# Mutating an antibody Fv against a YchJ-like protein

The target was a YchJ-like middle NTF2-like domain-containing protein from Chloroflexota.

Target sequence: MKLCPCHSGEPYQTCCQPYHNGQPPPTPEALMRSRYAAYALGKVGYVLKTEHPDSPRLKTDVAAFRKDLKWFCEHTEFVGLHILKQATTSLEQATVTFHAVLIQDGRDASFTERSLFEKVNGRWLYVKPVTGRAWGA

Starting Fv, numbered sequentially along each chain: VH: EVKLEESGAELVRPGASVTLSCAASGYSFTRYRIHWVKQPPVGGLEWIGTLFPGSGDTAYNQNFKGRATLTADKSSSTAYMELRSLTSEDSAVYYCTRAPLNPMSPSGYNYIDYWGQGTSVTVSS VL: DIQMTQSPSSLSASLGGKVTITCQSSQDVYKQLGWYQHKPGKGPRLLIHYASFLEPDIPSRFSGSGSGRDYSFSISNLEPEDTATYYCLQYFNTPWTFGAGTKLELK

Predicted starting complex, target first:
Amino acid sequence: MKLCPCHSGEPYQTCCQPYHNGQPPPTPEALMRSRYAAYALGKVGYVLKTEHPDSPRLKTDVAAFRKDLKWFCEHTEFVGLHILKQATTSLEQATVTFHAVLIQDGRDASFTERSLFEKVNGRWLYVKPVTGRAWGA
Amino acid sequence: EVKLEESGAELVRPGASVTLSCAASGYSFTRYRIHWVKQPPVGGLEWIGTLFPGSGDTAYNQNFKGRATLTADKSSSTAYMELRSLTSEDSAVYYCTRAPLNPMSPSGYNYIDYWGQGTSVTVSS
Amino acid sequence: DIQMTQSPSSLSASLGGKVTITCQSSQDVYKQLGWYQHKPGKGPRLLIHYASFLEPDIPSRFSGSGSGRDYSFSISNLEPEDTATYYCLQYFNTPWTFGAGTKLELK
């Protein structure tokens, strides 16, 4: 039984696999972990499907974005994921701050992001990084 | 070994435009971002903007939006910055820099890991 | 925009000694902060990323620490080649912003 690539310590089959198979993640953290696992497994379609539809990357040139995602997944090792902070600002909006431990072509590519999530039609979606401005700015 | 070879010094008149080049070697050019940074004679460093040569994606510091254009030629592994409507305040050393790609985020930006040697631009009447 | 307040603006120090440079950001940058060394006639060189991760080939006498809004950079066992200007850079939010720099001279 293989552990989930999201680094939860749970088996993939009981962690992120249900979400990759179509179940809506119940929380912003669950969505964030499922997207991380999708990157690690090369599931680019899941990454695209769970990004907020108003994202400029989806509106401008999704084919180019898909190619970039595919390359990134192929050249990056997804070594770790640490949830640093979470905040719920409303029933439909939340932030998750995480540190992703990544190695890209033998070099450290780790980063931290405070990510905004919104619930749209009953599903949590990734919106954008928070720029440090007040919520909604 | 990673190299970012920038074009030579420029002397230009106010109101003119200049195009600076940055020839990259020693790595996969289309898989890293290029950032441009200004160092005026007095004062600190200022981030101008960024380009991903693979997709052509760009973003600019608002102070340069409308005056700066970042482009790349994949076949020659060369990045370019055109800076228009020059004034004496644009006299500076301009650096070409590289950073790892991160498409997990719409910002997609990570730390600068290599810098070119800089190109001096002097704007004088 | 995130403002970076770097101090001091200049330092004079003895060979073999230790110096510490600080950067304070106007908001949390979540350790997405790099330290760069800049010598005349050359491009800056990355020393430390993510506040504390030393780059390959950089001597361990260079170190960084901090979190939130407050970050420090230190050089121990100072050597003559450490004469340079040092900058912090936050790469958490655009526009990316630098500290004003610290000019280090060895006496």

Every structure and outcome described here was computed, and none was measured.

## 1. VH N102H

The predicted effect of VH N102H on binding, judged against the starting design, was a large reduction. Asn102, in CDR-H3, had packed against Phe111 on a target strand. With histidine, no reliable binding arrangement emerged, so there were no new contacts to interpret. The ring may have been too bulky. The starting design remained the template, the best design so far.

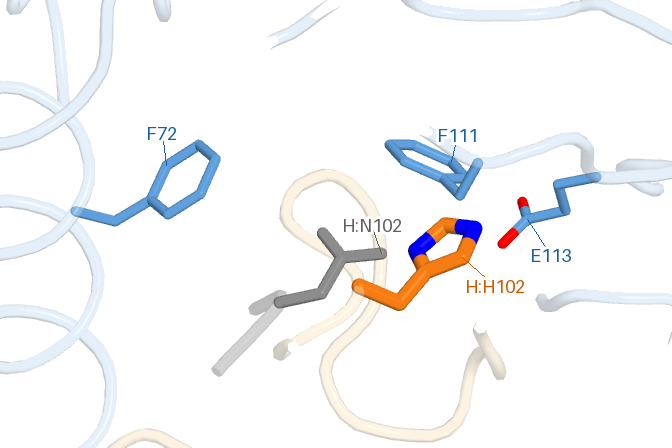
VH N102H near target Phe72, Phe111 and Glu113, with the old side chain gray, the new one orange and target residues blue. Each close-up shows one of several predicted models, with close polar atoms joined by dashes; a bond that most other predictions lack is treated as absent in the text.

## 2. VL N93D

Following VL N93D, the complex showed improved predicted binding. Asn93, in CDR-L3, had only grazed target Val130 and Thr131, whereas aspartate packed against Thr131. This mutation adds negative charge with little change in shape, but no salt bridge appeared, so the closer fit may have been what helped. The variant became the template.

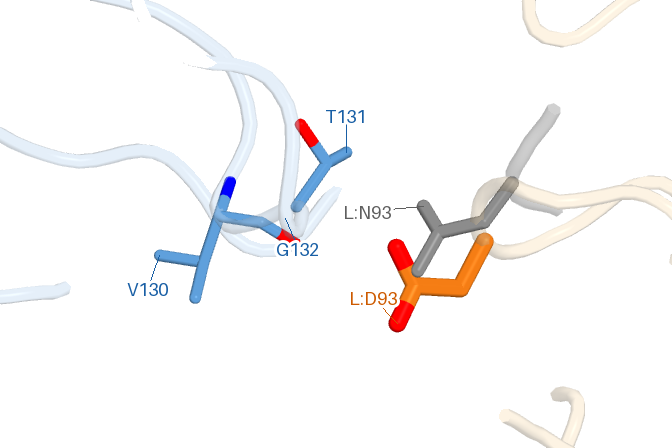
VL N93D beside target Val130, Thr131 and Gly132.

## 3. VL E55Q

The VL E55Q variant was predicted to engage the target less strongly than the template did. Glu55, in CDR-L2, had formed a salt bridge with Arg107 on a target loop. Glutamine, similar in size but uncharged, made no lasting contact, and VH Phe52 also stopped packing against target Asp68. The lost charge pair was the likeliest cause, and Glu55 stayed.

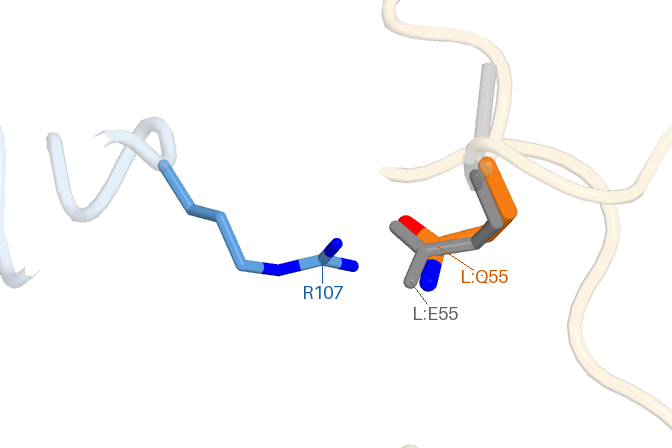
VL E55Q with target Arg107.

## 4. VH P103L

With VH P103L, predicted binding went up relative to the template. Pro103, in CDR-H3, had packed against the target's helical residues Leu69 and Phe72, with a backbone hydrogen bond to target Arg57. Leucine kept these contacts and added packing on target Asp68 and a backbone hydrogen bond to target Tyr39. Its neighbor, VH Met104, now reached target Phe78. A longer nonpolar side chain on a freer backbone probably fitted this greasy patch better. Leu103 was carried forward.

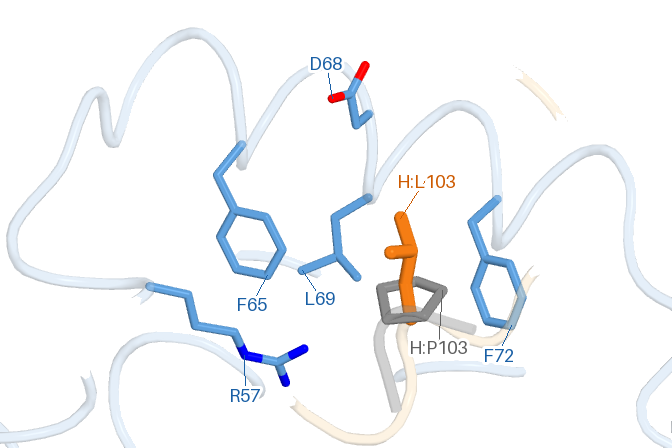
VH P103L among target Arg57, Phe65, Asp68, Leu69 and Phe72.

## 5. VH Y111I

The computed effect of VH Y111I was a reduction in binding. Tyr111, in CDR-H3, had hydrogen-bonded to the backbone of Asp108 on a target loop. Isoleucine is shorter, has no polar group on its side chain and made no consistent contact. The position appeared to need tyrosine's reach and hydroxyl, and the template was unchanged.

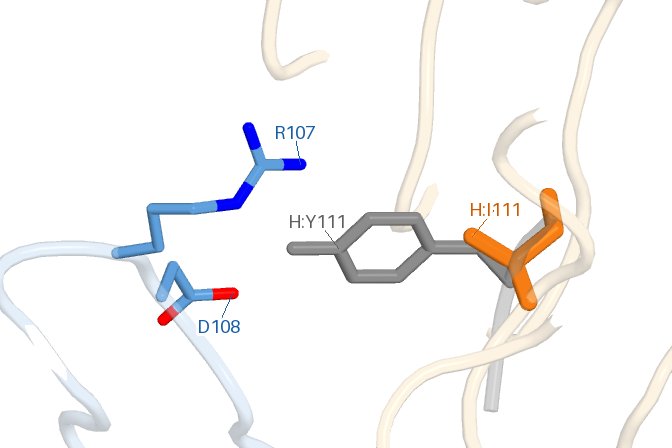
VH Y111I near target Arg107 and Asp108.

## 6. VH R31G/L103P and VL Q32M

Following VH R31G/L103P and VL Q32M, the complex showed greatly impaired predicted binding. In CDR-H1, glycine gave up Arg31's packing on target Trp71. Restoring VH Pro103 removed the contacts with target Tyr39, Asp68 and Phe78 gained in step 4. In CDR-L1, methionine still packed against target Phe111 and Thr112 but lacked Gln32's hydrogen bond to the Thr112 backbone. Step 4 suggested that proline explained part of the drop, but the other contributions could not be separated. None was kept.

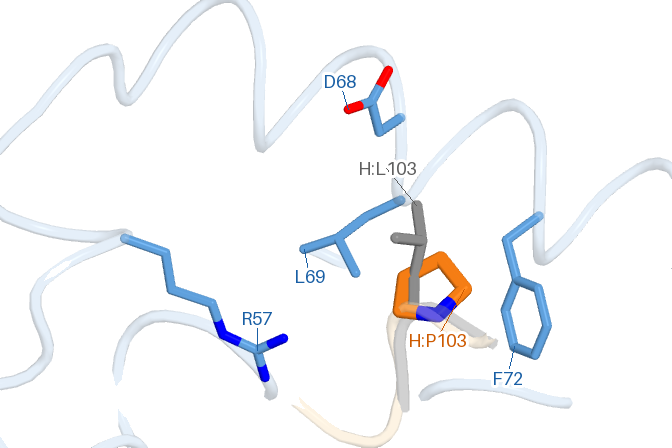
VH L103P, one of this step's mutations, with target Arg57, Asp68, Leu69 and Phe72.

## 7. VH P106A

The VH P106A variant was predicted to engage the target far less strongly than the template did. Pro106, in CDR-H3, had packed against target Arg57, Tyr126 and Pro129. Alanine packed against target Tyr126 and Lys128 and made a backbone hydrogen bond to Tyr126, while VH Ser105 gained one to target Arg57. This exchange did not readily explain so large a drop. Proline's rigidity may have supported the loop in this template, which stayed as it was.

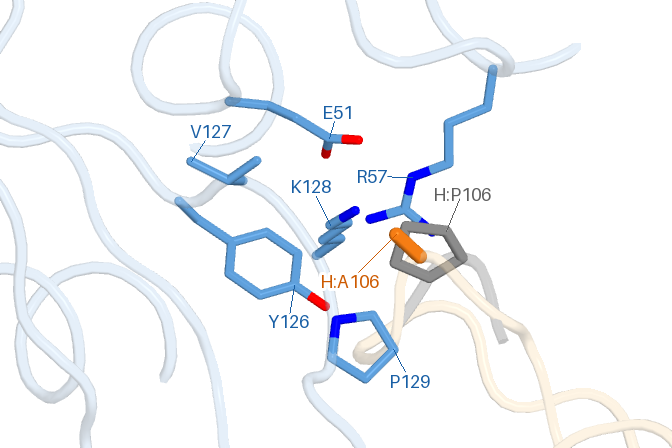
VH P106A with target Glu51, Arg57, Tyr126, Val127, Lys128 and Pro129.

## 8. VL Y30I

With VL Y30I, predicted binding stayed essentially flat. Tyr30, in CDR-L1, had lain against the target's strand residues Leu84, Thr97 and Thr112, and isoleucine kept only the threonine contacts. Nearby, VL Tyr50 gained a hydrogen bond to target Thr112, VL Phe92 shifted from target Thr112 to Thr131, and VL Gln32 left target Phe111. Gains and losses seemed to cancel, so an aromatic ring looked optional here. The template kept Tyr30.

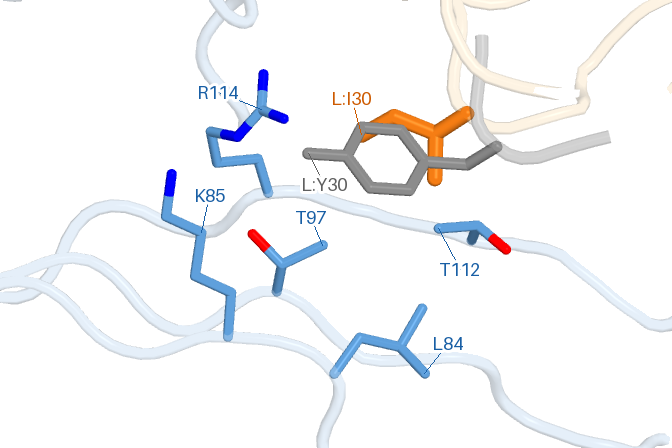
VL Y30I near target Leu84, Lys85, Thr97, Thr112 and Arg114.

## 9. VH R31H

The predicted effect of VH R31H on binding was roughly neutral. Like arginine, histidine packed against Trp71 on a target helix, and it also hydrogen-bonded to that residue. An extra hydrogen bond can be worth little when it merely replaces one to water, which may have been the case here. Arg31 was retained.

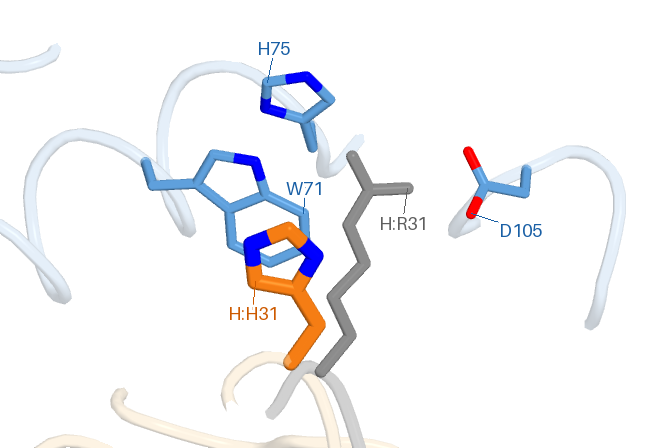
VH R31H with target Trp71, His75 and Asp105.

## 10. VH N102V

Following VH N102V, the modelled complex showed impaired binding. Valine packed against target Phe111 just as asparagine had, so the contacts did not explain the decline. Together with step 1, this suggested that a small, polar side chain without a ring or β-branch suited the local shape of CDR-H3. Asn102 stayed.

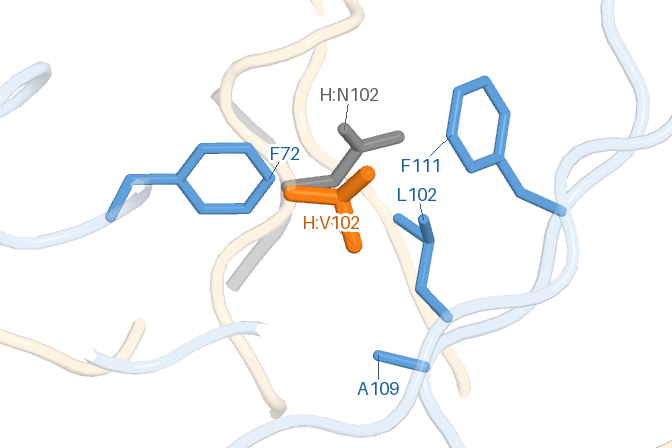
VH N102V among target Phe72, Leu102, Ala109 and Phe111.

## 11. VH R31G/L103P/P106A

The VH R31G/L103P/P106A variant was expected to engage the target much less strongly than the template did. Gly31 again lost target Trp71. Pro103 kept the backbone hydrogen bonds to target Tyr39 and Arg57 and the packing on Phe72, but lost Asp68 and Leu69. Ala106 and VH Ser105 rearranged as in step 7. Elsewhere, VL His49 gained a hydrogen bond to the target Asp108 backbone, and VH Leu101 lost its backbone bond to target Gln104. The result agreed with steps 4 and 7 without isolating glycine's role, and the variant was dropped.

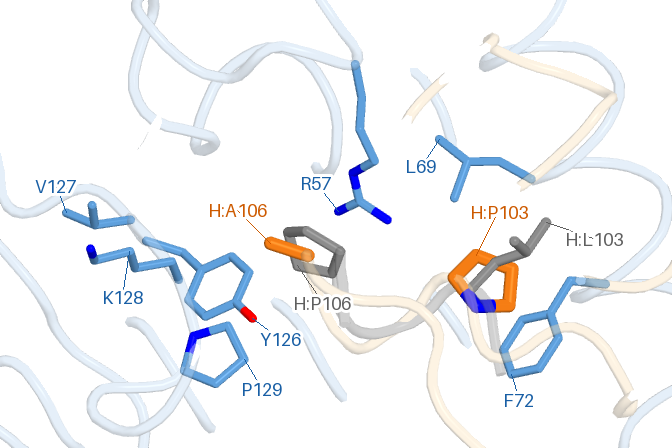
VH L103P/P106A with target Arg57, Leu69, Phe72, Tyr126, Val127, Lys128 and Pro129.

## 12. VH S107T

VH S107T left predicted binding about level with the template. Ser107, in CDR-H3, had only brushed target Pro129. Threonine, which carries an extra methyl group, packed against it, but the added contact was apparently too modest to matter. The template kept serine.

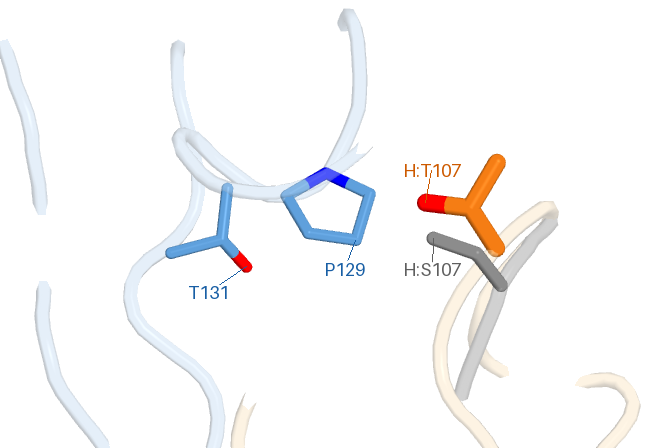
VH S107T beside target Pro129 and Thr131.

## 13. VH F52Y/P100R/P106A

The predicted effect of VH F52Y/P100R/P106A, judged against the template, was improved binding. In CDR-H2, Phe52 had only skimmed target Asp68, whereas tyrosine, with its added hydroxyl, hydrogen-bonded to it. In CDR-H3, Pro100 had made glancing contact with target Gln104 and Ala109. Arginine hydrogen-bonded to the Gln104 backbone and packed against target Arg107, despite their like charges.

Ala106 again traded target Arg57 and Pro129 for Lys128 and a backbone bond to Tyr126, with VH Ser105 bonding to Arg57. VL Tyr50 gained a hydrogen bond to target Thr112, and VL Pro56 packed against target Arg107. Because P106A alone had been so costly, its companions probably offset or altered its effect, though neither was tested alone. All three entered the template.

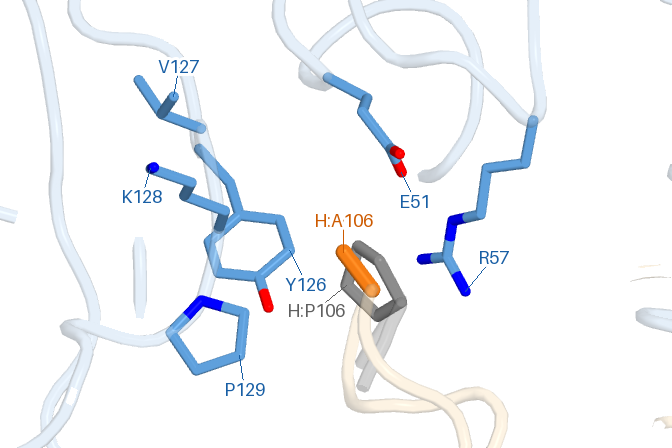
VH P106A, one of this step's mutations, with target Glu51, Arg57, Tyr126, Val127, Lys128 and Pro129.

## 14. VH R31T

Following VH R31T, predicted binding was essentially unchanged. In the new template, Arg31 had formed a salt bridge with target Asp68 as well as packing on Trp71. Threonine kept only the packing, while VH Leu101 gained contact with target Phe72. As in step 9, touching Trp71 seemed to suffice without arginine's charge. The mutation was not adopted.

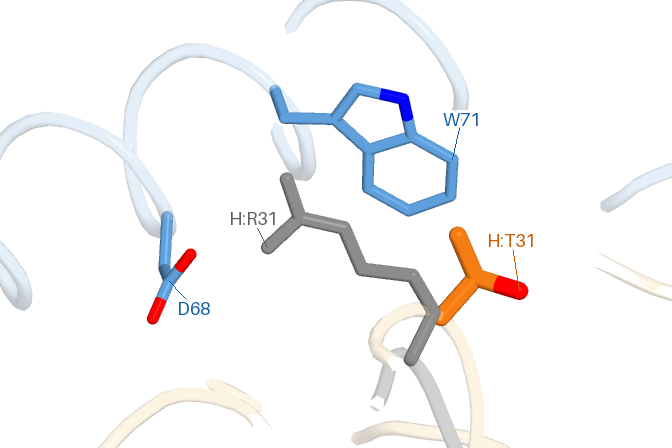
VH R31T with target Asp68 and Trp71.

## 15. VH S107Y

The VH S107Y variant was predicted to engage the target less strongly than the template did. Tyrosine turned serine's light touch on target Pro129 into packing, as threonine had in the earlier template, so that contact could not account for the loss. The large ring may have crowded the loop. Ser107 stayed.

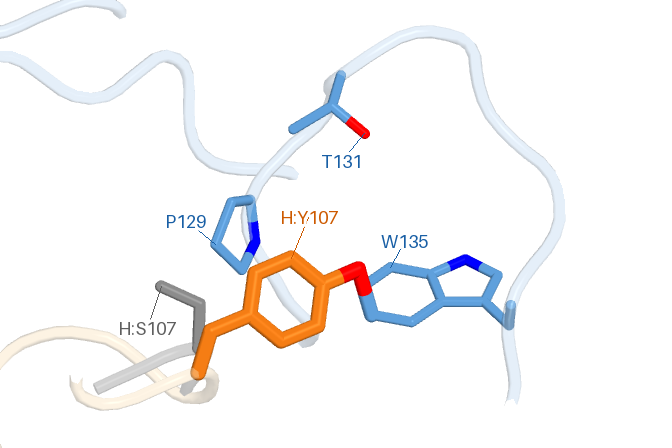
VH S107Y near target Pro129, Thr131 and Trp135.

## 16. VH L103F and VL H49F/F53L

With VH L103F and VL H49F/F53L, predicted binding went down. VH Phe103 kept leucine's backbone hydrogen bonds and its packing on target Asp68 and Phe72, but missed Leu69. In the VL framework, Phe49 still packed against target Asp108 but could not supply histidine's hydrogen bond to it. In CDR-L2, Leu53 packed against that aspartate as phenylalanine had. Either lost contact could have mattered, but no mutation could be singled out, and none was kept.

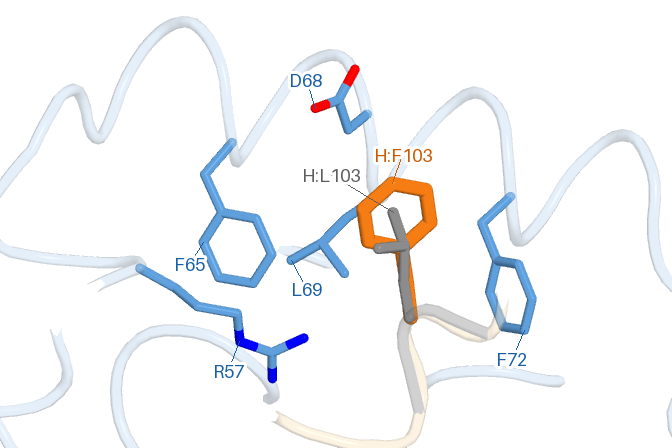
VH L103F, one of this step's mutations, among target Arg57, Phe65, Asp68, Leu69 and Phe72.

## 17. VL Y50Q

The computed effect of VL Y50Q on binding was about neutral. Tyr50, in CDR-L2, had packed against target His99 and hydrogen-bonded to His99 and Thr112. Glutamine instead bonded to the backbone of target Ser110. Meanwhile, target Arg133 gained a salt bridge with VH Asp57, packing with VH Ala59 and a hydrogen bond with VH Tyr109. These gains may have balanced the losses. The template kept Tyr50.

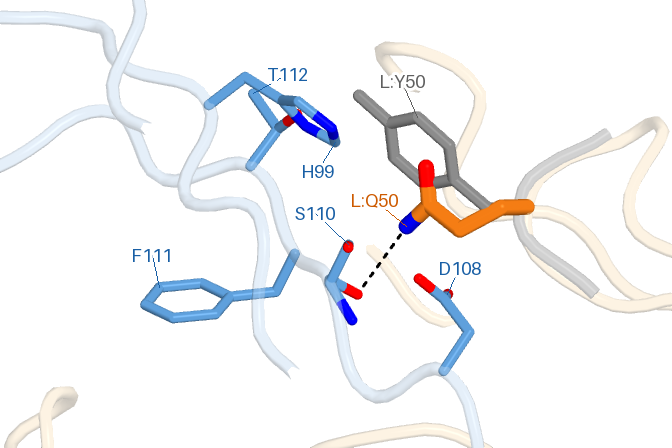
VL Y50Q with target His99, Asp108, Ser110, Phe111 and Thr112.

## The final design and what the target favored

The best design was the template from step 13, carrying VH F52Y/P100R/P103L/P106A and VL N93D. It was predicted to bind far better than the starting Fv, with a confidently modelled interface.

Final sequences: VH: EVKLEESGAELVRPGASVTLSCAASGYSFTRYRIHWVKQPPVGGLEWIGTLYPGSGDTAYNQNFKGRATLTADKSSSTAYMELRSLTSEDSAVYYCTRARLNLMSASGYNYIDYWGQGTSVTVSS VL: DIQMTQSPSSLSASLGGKVTITCQSSQDVYKQLGWYQHKPGKGPRLLIHYASFLEPDIPSRFSGSGSGRDYSFSISNLEPEDTATYYCLQYFDTPWTFGAGTKLELK

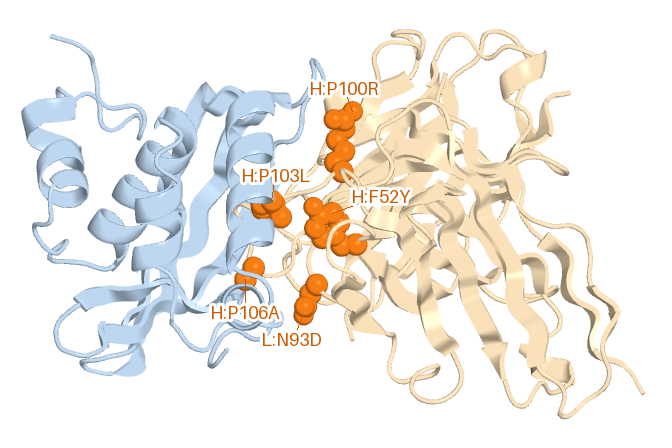
The whole final complex, with the target pale blue, the binder pale orange and side chains that differ from the start as orange spheres.

The predictions favored a nonpolar center supplied by CDR-H3. VH Leu103 covered target Leu69 and Phe72 and did better than proline. VH Met104, which was never varied, lay against target Tyr36, Tyr39, Phe72, Phe78, Leu102 and Phe111. Beside them, VH position 102 preferred asparagine to histidine or valine.

Around this center, the models favored polar partners. These included VH Tyr111 for the target Asp108 backbone and VL Asp93 against target Thr131. VL position 55 preferred glutamate to glutamine, although its salt bridge to target Arg107 was not a steady feature of the final model. VH Tyr52 and Arg100, which bonded to target Asp68 and Gln104, were supported only as a set with Ala106. The hydrogen bonds from VL Gln32 and His49 looked worth keeping, but were removed only alongside other mutations.

VH position 31 accepted arginine, histidine or threonine against target Trp71, while VL positions 30 and 50 tolerated isoleucine and glutamine, respectively. The predictions argued against a bulky ring at VH position 102 or 107, against stripping the polar group from VH position 111, and against replacing VH Pro106 with alanine on its own.